# Mutating a nanobody against a CENP-V/GFA domain-containing protein

Target, a CENP-V/GFA domain-containing protein from Aspergillaceae: MEHFTEVPYEGSCHCKAVRFSAKLPSPLSQLTVVSCNCSYCHIAGSLLAFVDDIEIHQGINSLKEYRFGSHTIRIFFCGTCGANVYNKSVNPKFRDGQCAINMRLVHDIDLGAVEISKGDGKNLDLPPLEGSPL

Starting nanobody, numbered sequentially along the chain: QVQLQESGGGLVQAGGSLRLSCAASGTIISGYSMGWYRQAPGKQREWVAGILSSGIPLYADFVKGRFTISRDNAKNTVFLQMNSLKPEDTAVYYCNRLGGLRRGLEWPWGKGTQVTVSS

Predicted complex (target, then binder):
Amino acid sequence: MEHFTEVPYEGSCHCKAVRFSAKLPSPLSQLTVVSCNCSYCHIAGSLLAFVDDIEIHQGINSLKEYRFGSHTIRIFFCGTCGANVYNKSVNPKFRDGQCAINMRLVHDIDLGAVEISKGDGKNLDLPPLEGSPL
Amino acid sequence: QVQLQESGGGLVQAGGSLRLSCAASGTIISGYSMGWYRQAPGKQREWVAGILSSGIPLYADFVKGRFTISRDNAKNTVFLQMNSLKPEDTAVYYCNRLGGLRRGLEWPWGKGTQVTVSS
């Protein structure tokens, strides 16, 4: 199976207001997709793959941001249909600057054929935002 | 079941232009992101350009500004307009879907169309 590291994968939210692309860091057979047990990911059902960057092609103004806990993980979701599109860490001690895309939104992919690992986001000890109380 | 037919290649002098076509059968391509790839002798096949299902074009850095990808969904066809051709563009050109390289659901490759750029 050929893997083209330069090839973008297309995705969108349910209502199609937000459209994006991202390059995956590895072939699907080797890609780590994380099912995180933190309170947000548990409720949203998000399946995360970490990527270097995401390109939003349409609907940047439809995206809303949510933060909780440490307030250092920026969670972006469609303001119309609610789908979690991607997250970005601004936590200097956890994947700083790294994006995670919600693989449920990626087009034409068989998530049943991808290995899903359990992430333990519930027990992460993340530092608070700059200027926040300890 | 899916069949892809590339055409429009040929011999052209450096600086010239060619327009490639990719006719698809056995599927309706409008719901898919489509791409052009190329393979030069002795090299791995590489991605050249893509067009998302939304119609947004994307390009590899080495061809940006010279090539234009487009699609005609009514004809079930994808195009690659190649301008300002260079000898290093010499390759067999293929179309296929973008991404989605999952086992058992890959589309077969066509025979490709040869592009030869002389100096």

Every outcome here is computed from the interface of a predicted structure, and neither structures nor binding are measured.

## L58V

Problem: What happens when the binder's Leu58, in CDR2, shortens to valine?

Solution: The variant ranks far worse than its parent, the starting design. Leu58 rests against target Pro8, while the mutant cannot be placed reliably. Shortening may weaken that nonpolar contact in this parent.

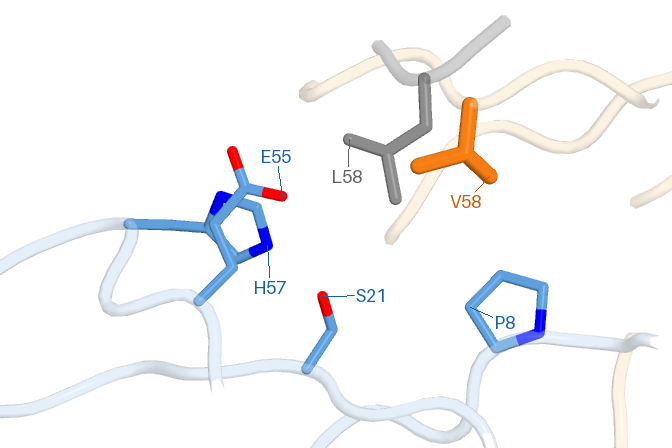
L58V near target Pro8 and His57, with the old side chain gray, the new orange and the target's residues blue. Throughout, dashed lines are the polar contacts of just the one model drawn; the discussion ignores those that don't recur across predictions.

## I56M+L58F

Problem: How does CDR2 take to methionine at 56 and phenylalanine at 58?

Solution: The pair is predicted to diminish binding greatly. The parent's Ile56 meets target His57, and its Leu58 meets target Pro8. Both replacements remain hydrophobic, but the variant's docking is uncertain and neither can be blamed alone.

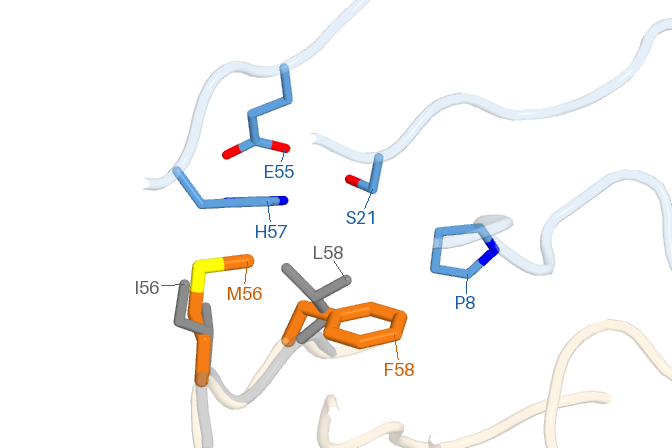
I56M+L58F overlaid on the parent's pose, near target Pro8 and His57.

## L58S+R102Y

Problem: What follows from serine at 58 and tyrosine at CDR3 position 102?

Solution: A much worse ranking follows, with no dependable binding mode. Serine removes nonpolar surface from target Pro8, and tyrosine removes a positive charge beside target Asp110. Either could matter.

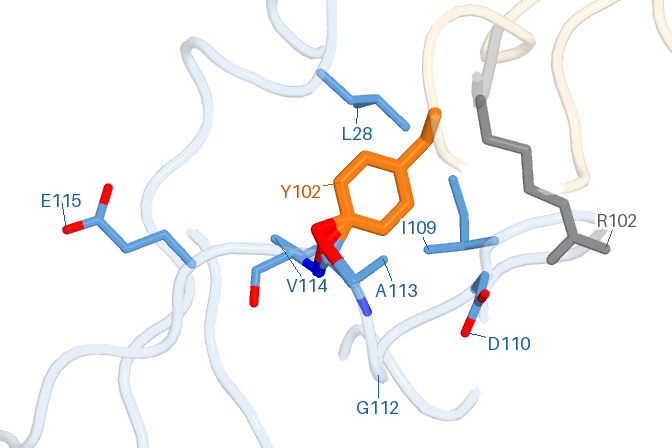
R102Y near target Leu28, Ile109 and Asp110.

## G99V+G100N

Problem: What if two CDR3 glycines acquire side chains?

Solution: Predicted binding diminishes sharply. The glycines only graze the target, around its Tyr9, and the mutant has no convincing placement. The loop may need their small size or backbone freedom.

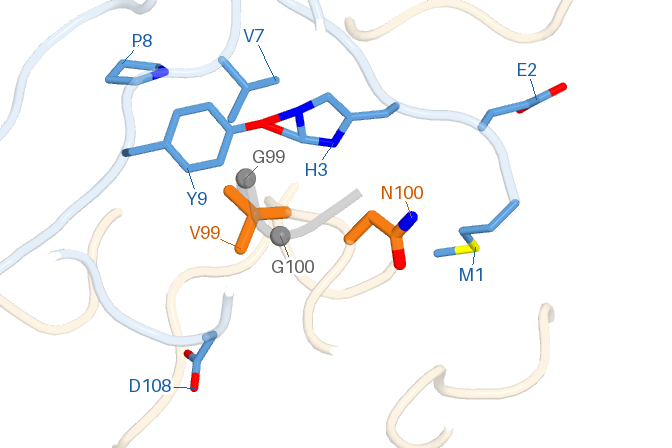
G99V+G100N near target Val7, Tyr9 and Asp108.

## L52I

Problem: Does it matter if CDR2's Leu52 becomes its isomer, isoleucine?

Solution: This variant ranks far worse. Leu52 lies against target Glu10, whereas the mutant's contacts cannot be trusted. Branching nearer the backbone may fit poorly here.

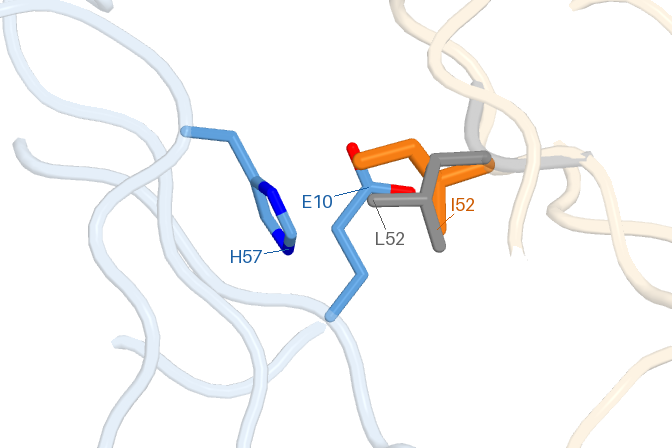
L52I overlaid on the parent's pose, near target Glu10 and His57.

## L58Y

Problem: How does tyrosine fare at binder position 58?

Solution: It is predicted to diminish binding severely. Leucine's contact with target Pro8 gives way to an uncertain complex, as in the phenylalanine variant. A ring may be too bulky here.

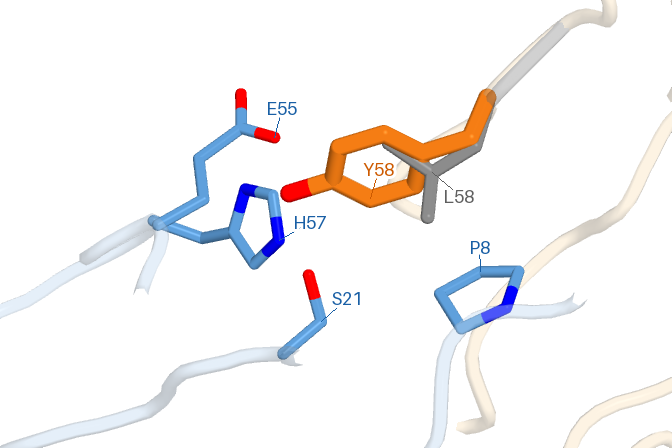
L58Y overlaid on the parent's pose, near target Pro8 and Glu55.

## L52F+R103K

Problem: What do phenylalanine at 52 and lysine at CDR3 position 103 do together?

Solution: The variant ranks better and becomes the parent. Where leucine met only target Glu10, Phe52 spreads across target Pro8, Tyr9, Glu10 and Ser21. Lys103 brushes target Met1, while arginine had no steady partner. The broad ring covering the strands is the likelier cause, though it is not tested alone.

Elsewhere, binder Trp47 reaches target Lys23, and binder Arg102 forms a salt bridge with target Asp110. Binder Ser33 and Ser53 lose their hydrogen bonds to target Glu10.

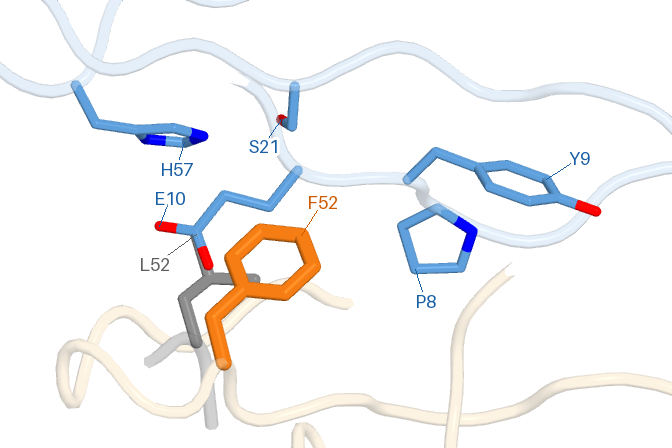
L52F near target Pro8, Tyr9, Glu10 and Ser21.

## P57L

Problem: What changes when CDR2's rigid Pro57 becomes leucine?

Solution: The ranking is essentially unchanged, so the parent stays. Neither residue steadily touches the target. Binder Arg45 and Trp47 lose packing against target Glu2 and Lys23, respectively, at little apparent cost.

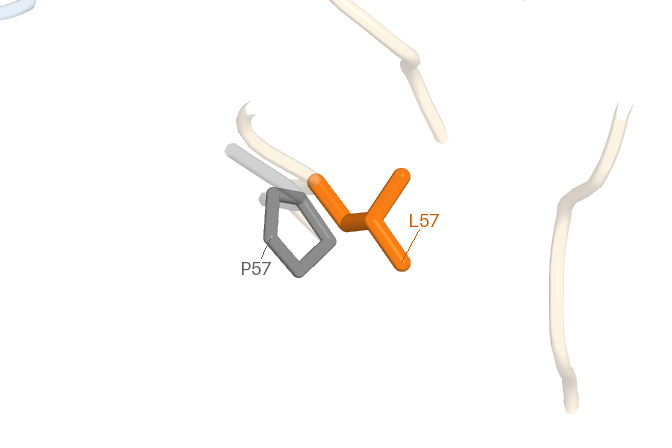
P57L, with no target residue close enough to draw.

## R97L+R102L+K103H

Problem: How does CDR3 respond to replacing three positively charged residues?

Solution: Predicted binding is greatly diminished. Leu97 loses arginine's faint contact with target Asp108. Leu102 trades the salt bridge to target Asp110 for contact with target His3, and position 103 moves from target Met1 to Leu28. Removing positive charge near these aspartates may contribute, but the effects cannot be separated.

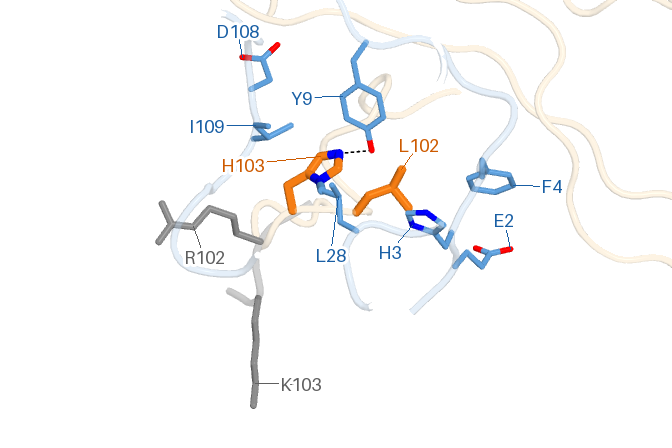
R102L+K103H near target His3 and Leu28, with the parent overlaid on the new pose.

## L101G+R102P+K103T

Problem: What comes of rewriting CDR3 positions 101 to 103 as glycine, proline and threonine?

Solution: The result ranks worse. Pro102 gives up the salt bridge to target Asp110 and only skims target Leu28, while positions 101 and 103 lose their light touch on target Met1. The binder shifts, and its Tyr37 and Arg45 leave target Phe4 and Glu2, respectively. Proline's constrained backbone might be reshaping the loop.

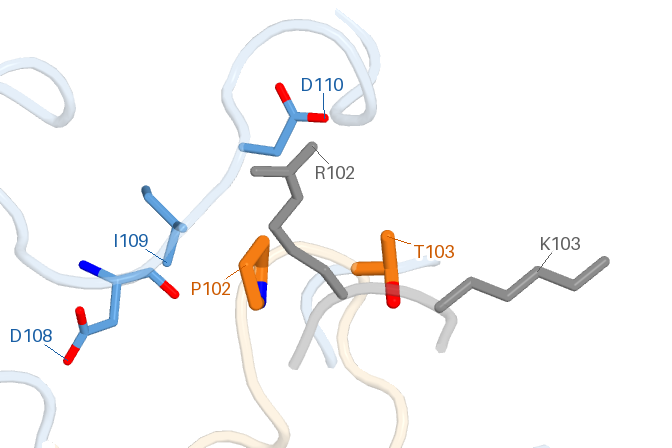
R102P+K103T near target Asp108, Ile109 and Asp110.

## P57L+L58V+L101G

Problem: What happens when these three previously seen mutations are combined?

Solution: Together they are predicted to boost binding, and all three carry forward. Leu57 still has no steady partner, and Val58 keeps target Pro8 while releasing target His57. Position 101 leaves target Met1 to sit lightly against target Tyr9, Leu28, Asp108 and Ile109, and binder Arg102 loses its salt bridge.

Glycine may let CDR3 settle closer, although no variant isolates it. Since L58V alone ranks far worse in the starting design, its effect appears to depend on the surrounding sequence.

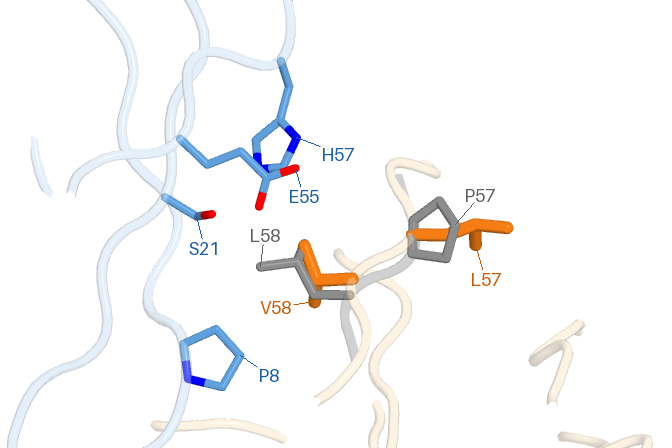
P57L+L58V near target Pro8, Ser21 and His57.

## S53K+L98Y+R102F

Problem: What do a lysine in CDR2 and two aromatic rings in CDR3 bring?

Solution: They leave the variant ranking far worse. Lys53, like serine, only grazes target Glu10. Tyr98 keeps leucine's contact with target Pro8, hydrogen-bonds to its backbone and reaches target Val7. Phe102 meets target Ala113 in place of Ile109 and Asp110. CDR3 may be displaced, but the contacts identify no single culprit.

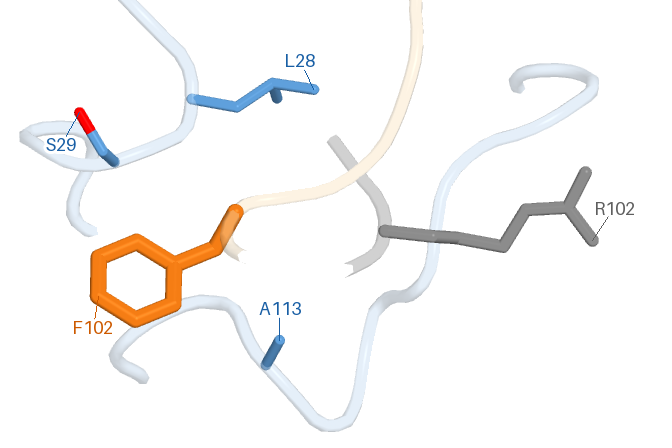
R102F near target Leu28 and Ala113, with the parent overlaid on the new pose.

## I56E

Problem: What does a negative charge do at CDR2 position 56?

Solution: It is predicted to diminish binding steeply. Ile56 lies against target Arg19 and His57, and Glu56 forms a salt bridge with the first and a hydrogen bond with the second. These contacts do not explain the loss. Perhaps stripping water from the carboxylate costs more than the new bonds repay.

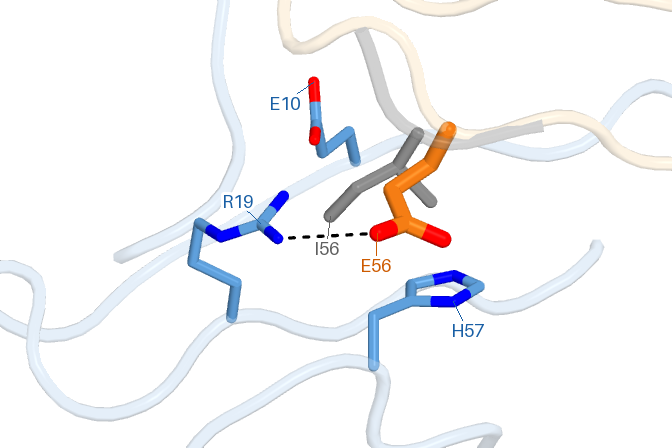
I56E near target Glu10, Arg19 and His57.

## F52Y+S54H+G99Y

Problem: How do polar rings fare at binder positions 52, 54 and 99?

Solution: The variant ranks much worse and lacks a credible docking. In the parent, Phe52 covers the target's strands, Ser54 hydrogen-bonds to target Glu10, and Gly99 skims target Val7 and Tyr9. Every mutation adds bulk, so crowding is plausible.

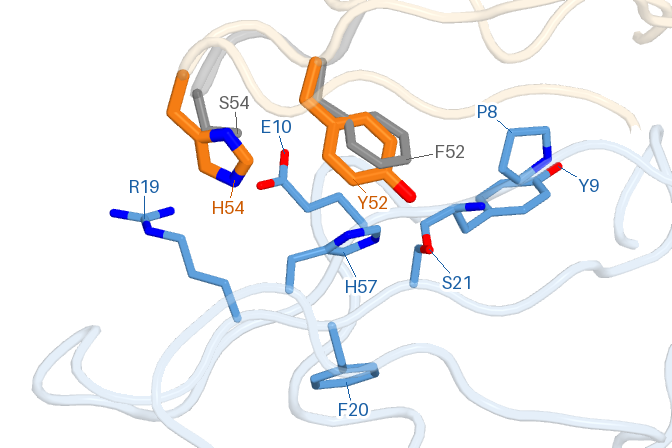
F52Y+S54H overlaid on the parent's pose, near target Glu10, Arg19 and Ser21.

## S53F+L57I+V58Y

Problem: What if CDR2 takes rings at 53 and 58, with isoleucine at 57?

Solution: Predicted binding diminishes greatly, and the complex becomes uncertain. The parent's Ser53 only brushes target Glu10, its Leu57 has no steady partner, and its Val58 rests on target Pro8. The result again fits a poor tolerance for rings at 58, without isolating it.

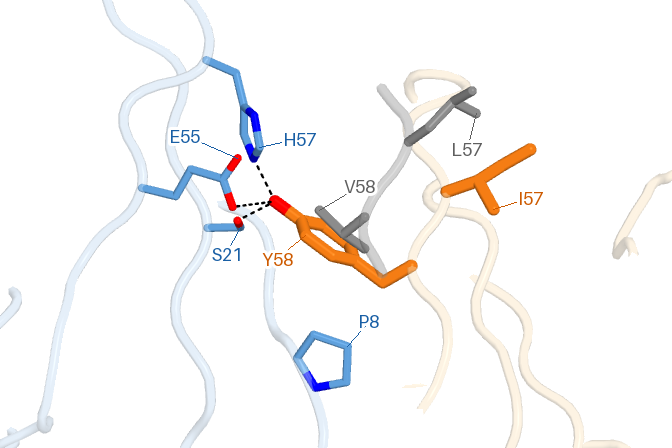
L57I+V58Y near target Pro8, Glu55 and His57.

## F52V+S53Y+S54H

Problem: What results from shrinking binder position 52 while enlarging 53 and 54?

Solution: The ranking is far worse, with no reliable placement. Valine probably cannot cover the strands as Phe52 does, and histidine may disrupt Ser54's hydrogen bond to target Glu10. Tyr53 adds bulk where serine made little contact.

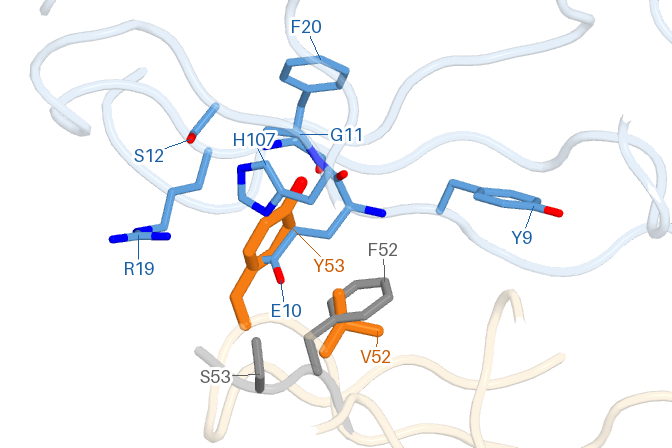
F52V+S53Y overlaid on the parent's pose, near target Tyr9, Glu10 and Arg19.

## R102F

Problem: What does phenylalanine at CDR3 position 102 do by itself?

Solution: It is predicted to boost binding and is kept. Arg102, already without its salt bridge, lies against target Ile109 and Asp110. Phe102 retains both and adds target Leu28 and Ala113, suggesting that a ring suits this largely nonpolar patch. The poor showing of S53K+L98Y+R102F therefore points to the accompanying mutations, alone or in combination with this one.

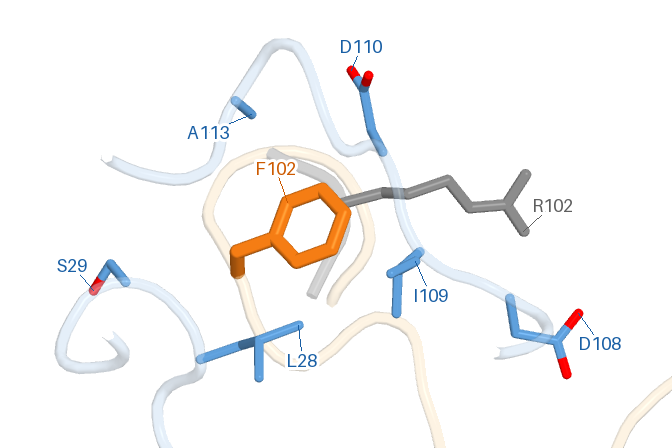
R102F near target Leu28, Ile109, Asp110 and Ala113, with the parent overlaid on the new pose.

## L52F+P57L+L58V+L101G+R102F+R103K

The best design carries these six mutations and ranks far better than the start, with a moderately confident predicted interface.

Final sequence: QVQLQESGGGLVQAGGSLRLSCAASGTIISGYSMGWYRQAPGKQREWVAGIFSSGILVYADFVKGRFTISRDNAKNTVFLQMNSLKPEDTAVYYCNRLGGGFKGLEWPWGKGTQVTVSS

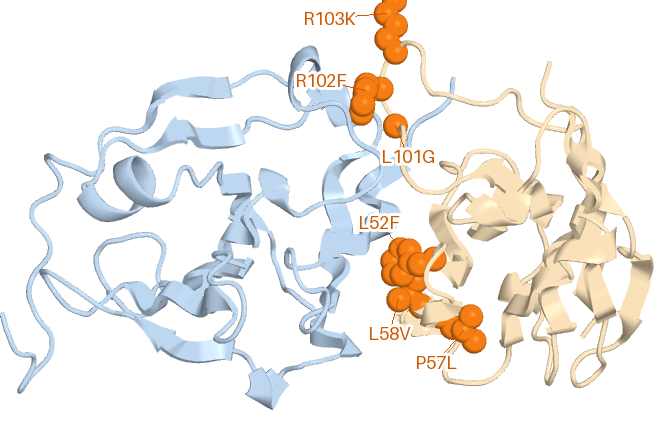
The final complex, with the target pale blue, the binder pale orange and side chains that differ from the start as orange spheres.

## What this target wants from a binder

Along the target's strands, the predictions favor hydrophobic side chains of the appropriate shape. Binder Phe52 covers target Pro8 through Glu10 and Ser21, binder Ile56 meets target Arg19 and His57, and the binder's small Ser54 hydrogen-bonds to target Glu10. Binder Trp47, Val58 and Leu98 gather around target Pro8, while framework Tyr37, Arg45 and Trp109, never mutated here, contact target Phe4.

In CDR3, they favor glycines followed by a nonpolar ring. The backbone of binder Gly100 hydrogen-bonds to target Asp108, and that of Gly101 to target Tyr9 and Leu28. Binder Phe102 then covers the patch around target Leu28, Ile109 and Ala113.

The predictions disfavor glutamate at binder position 56, branching near the backbone at 52 and rings at 58. On the weaker evidence of combined mutations, they also disfavor bulk at 53, 54, 99 and 100, and proline at 102.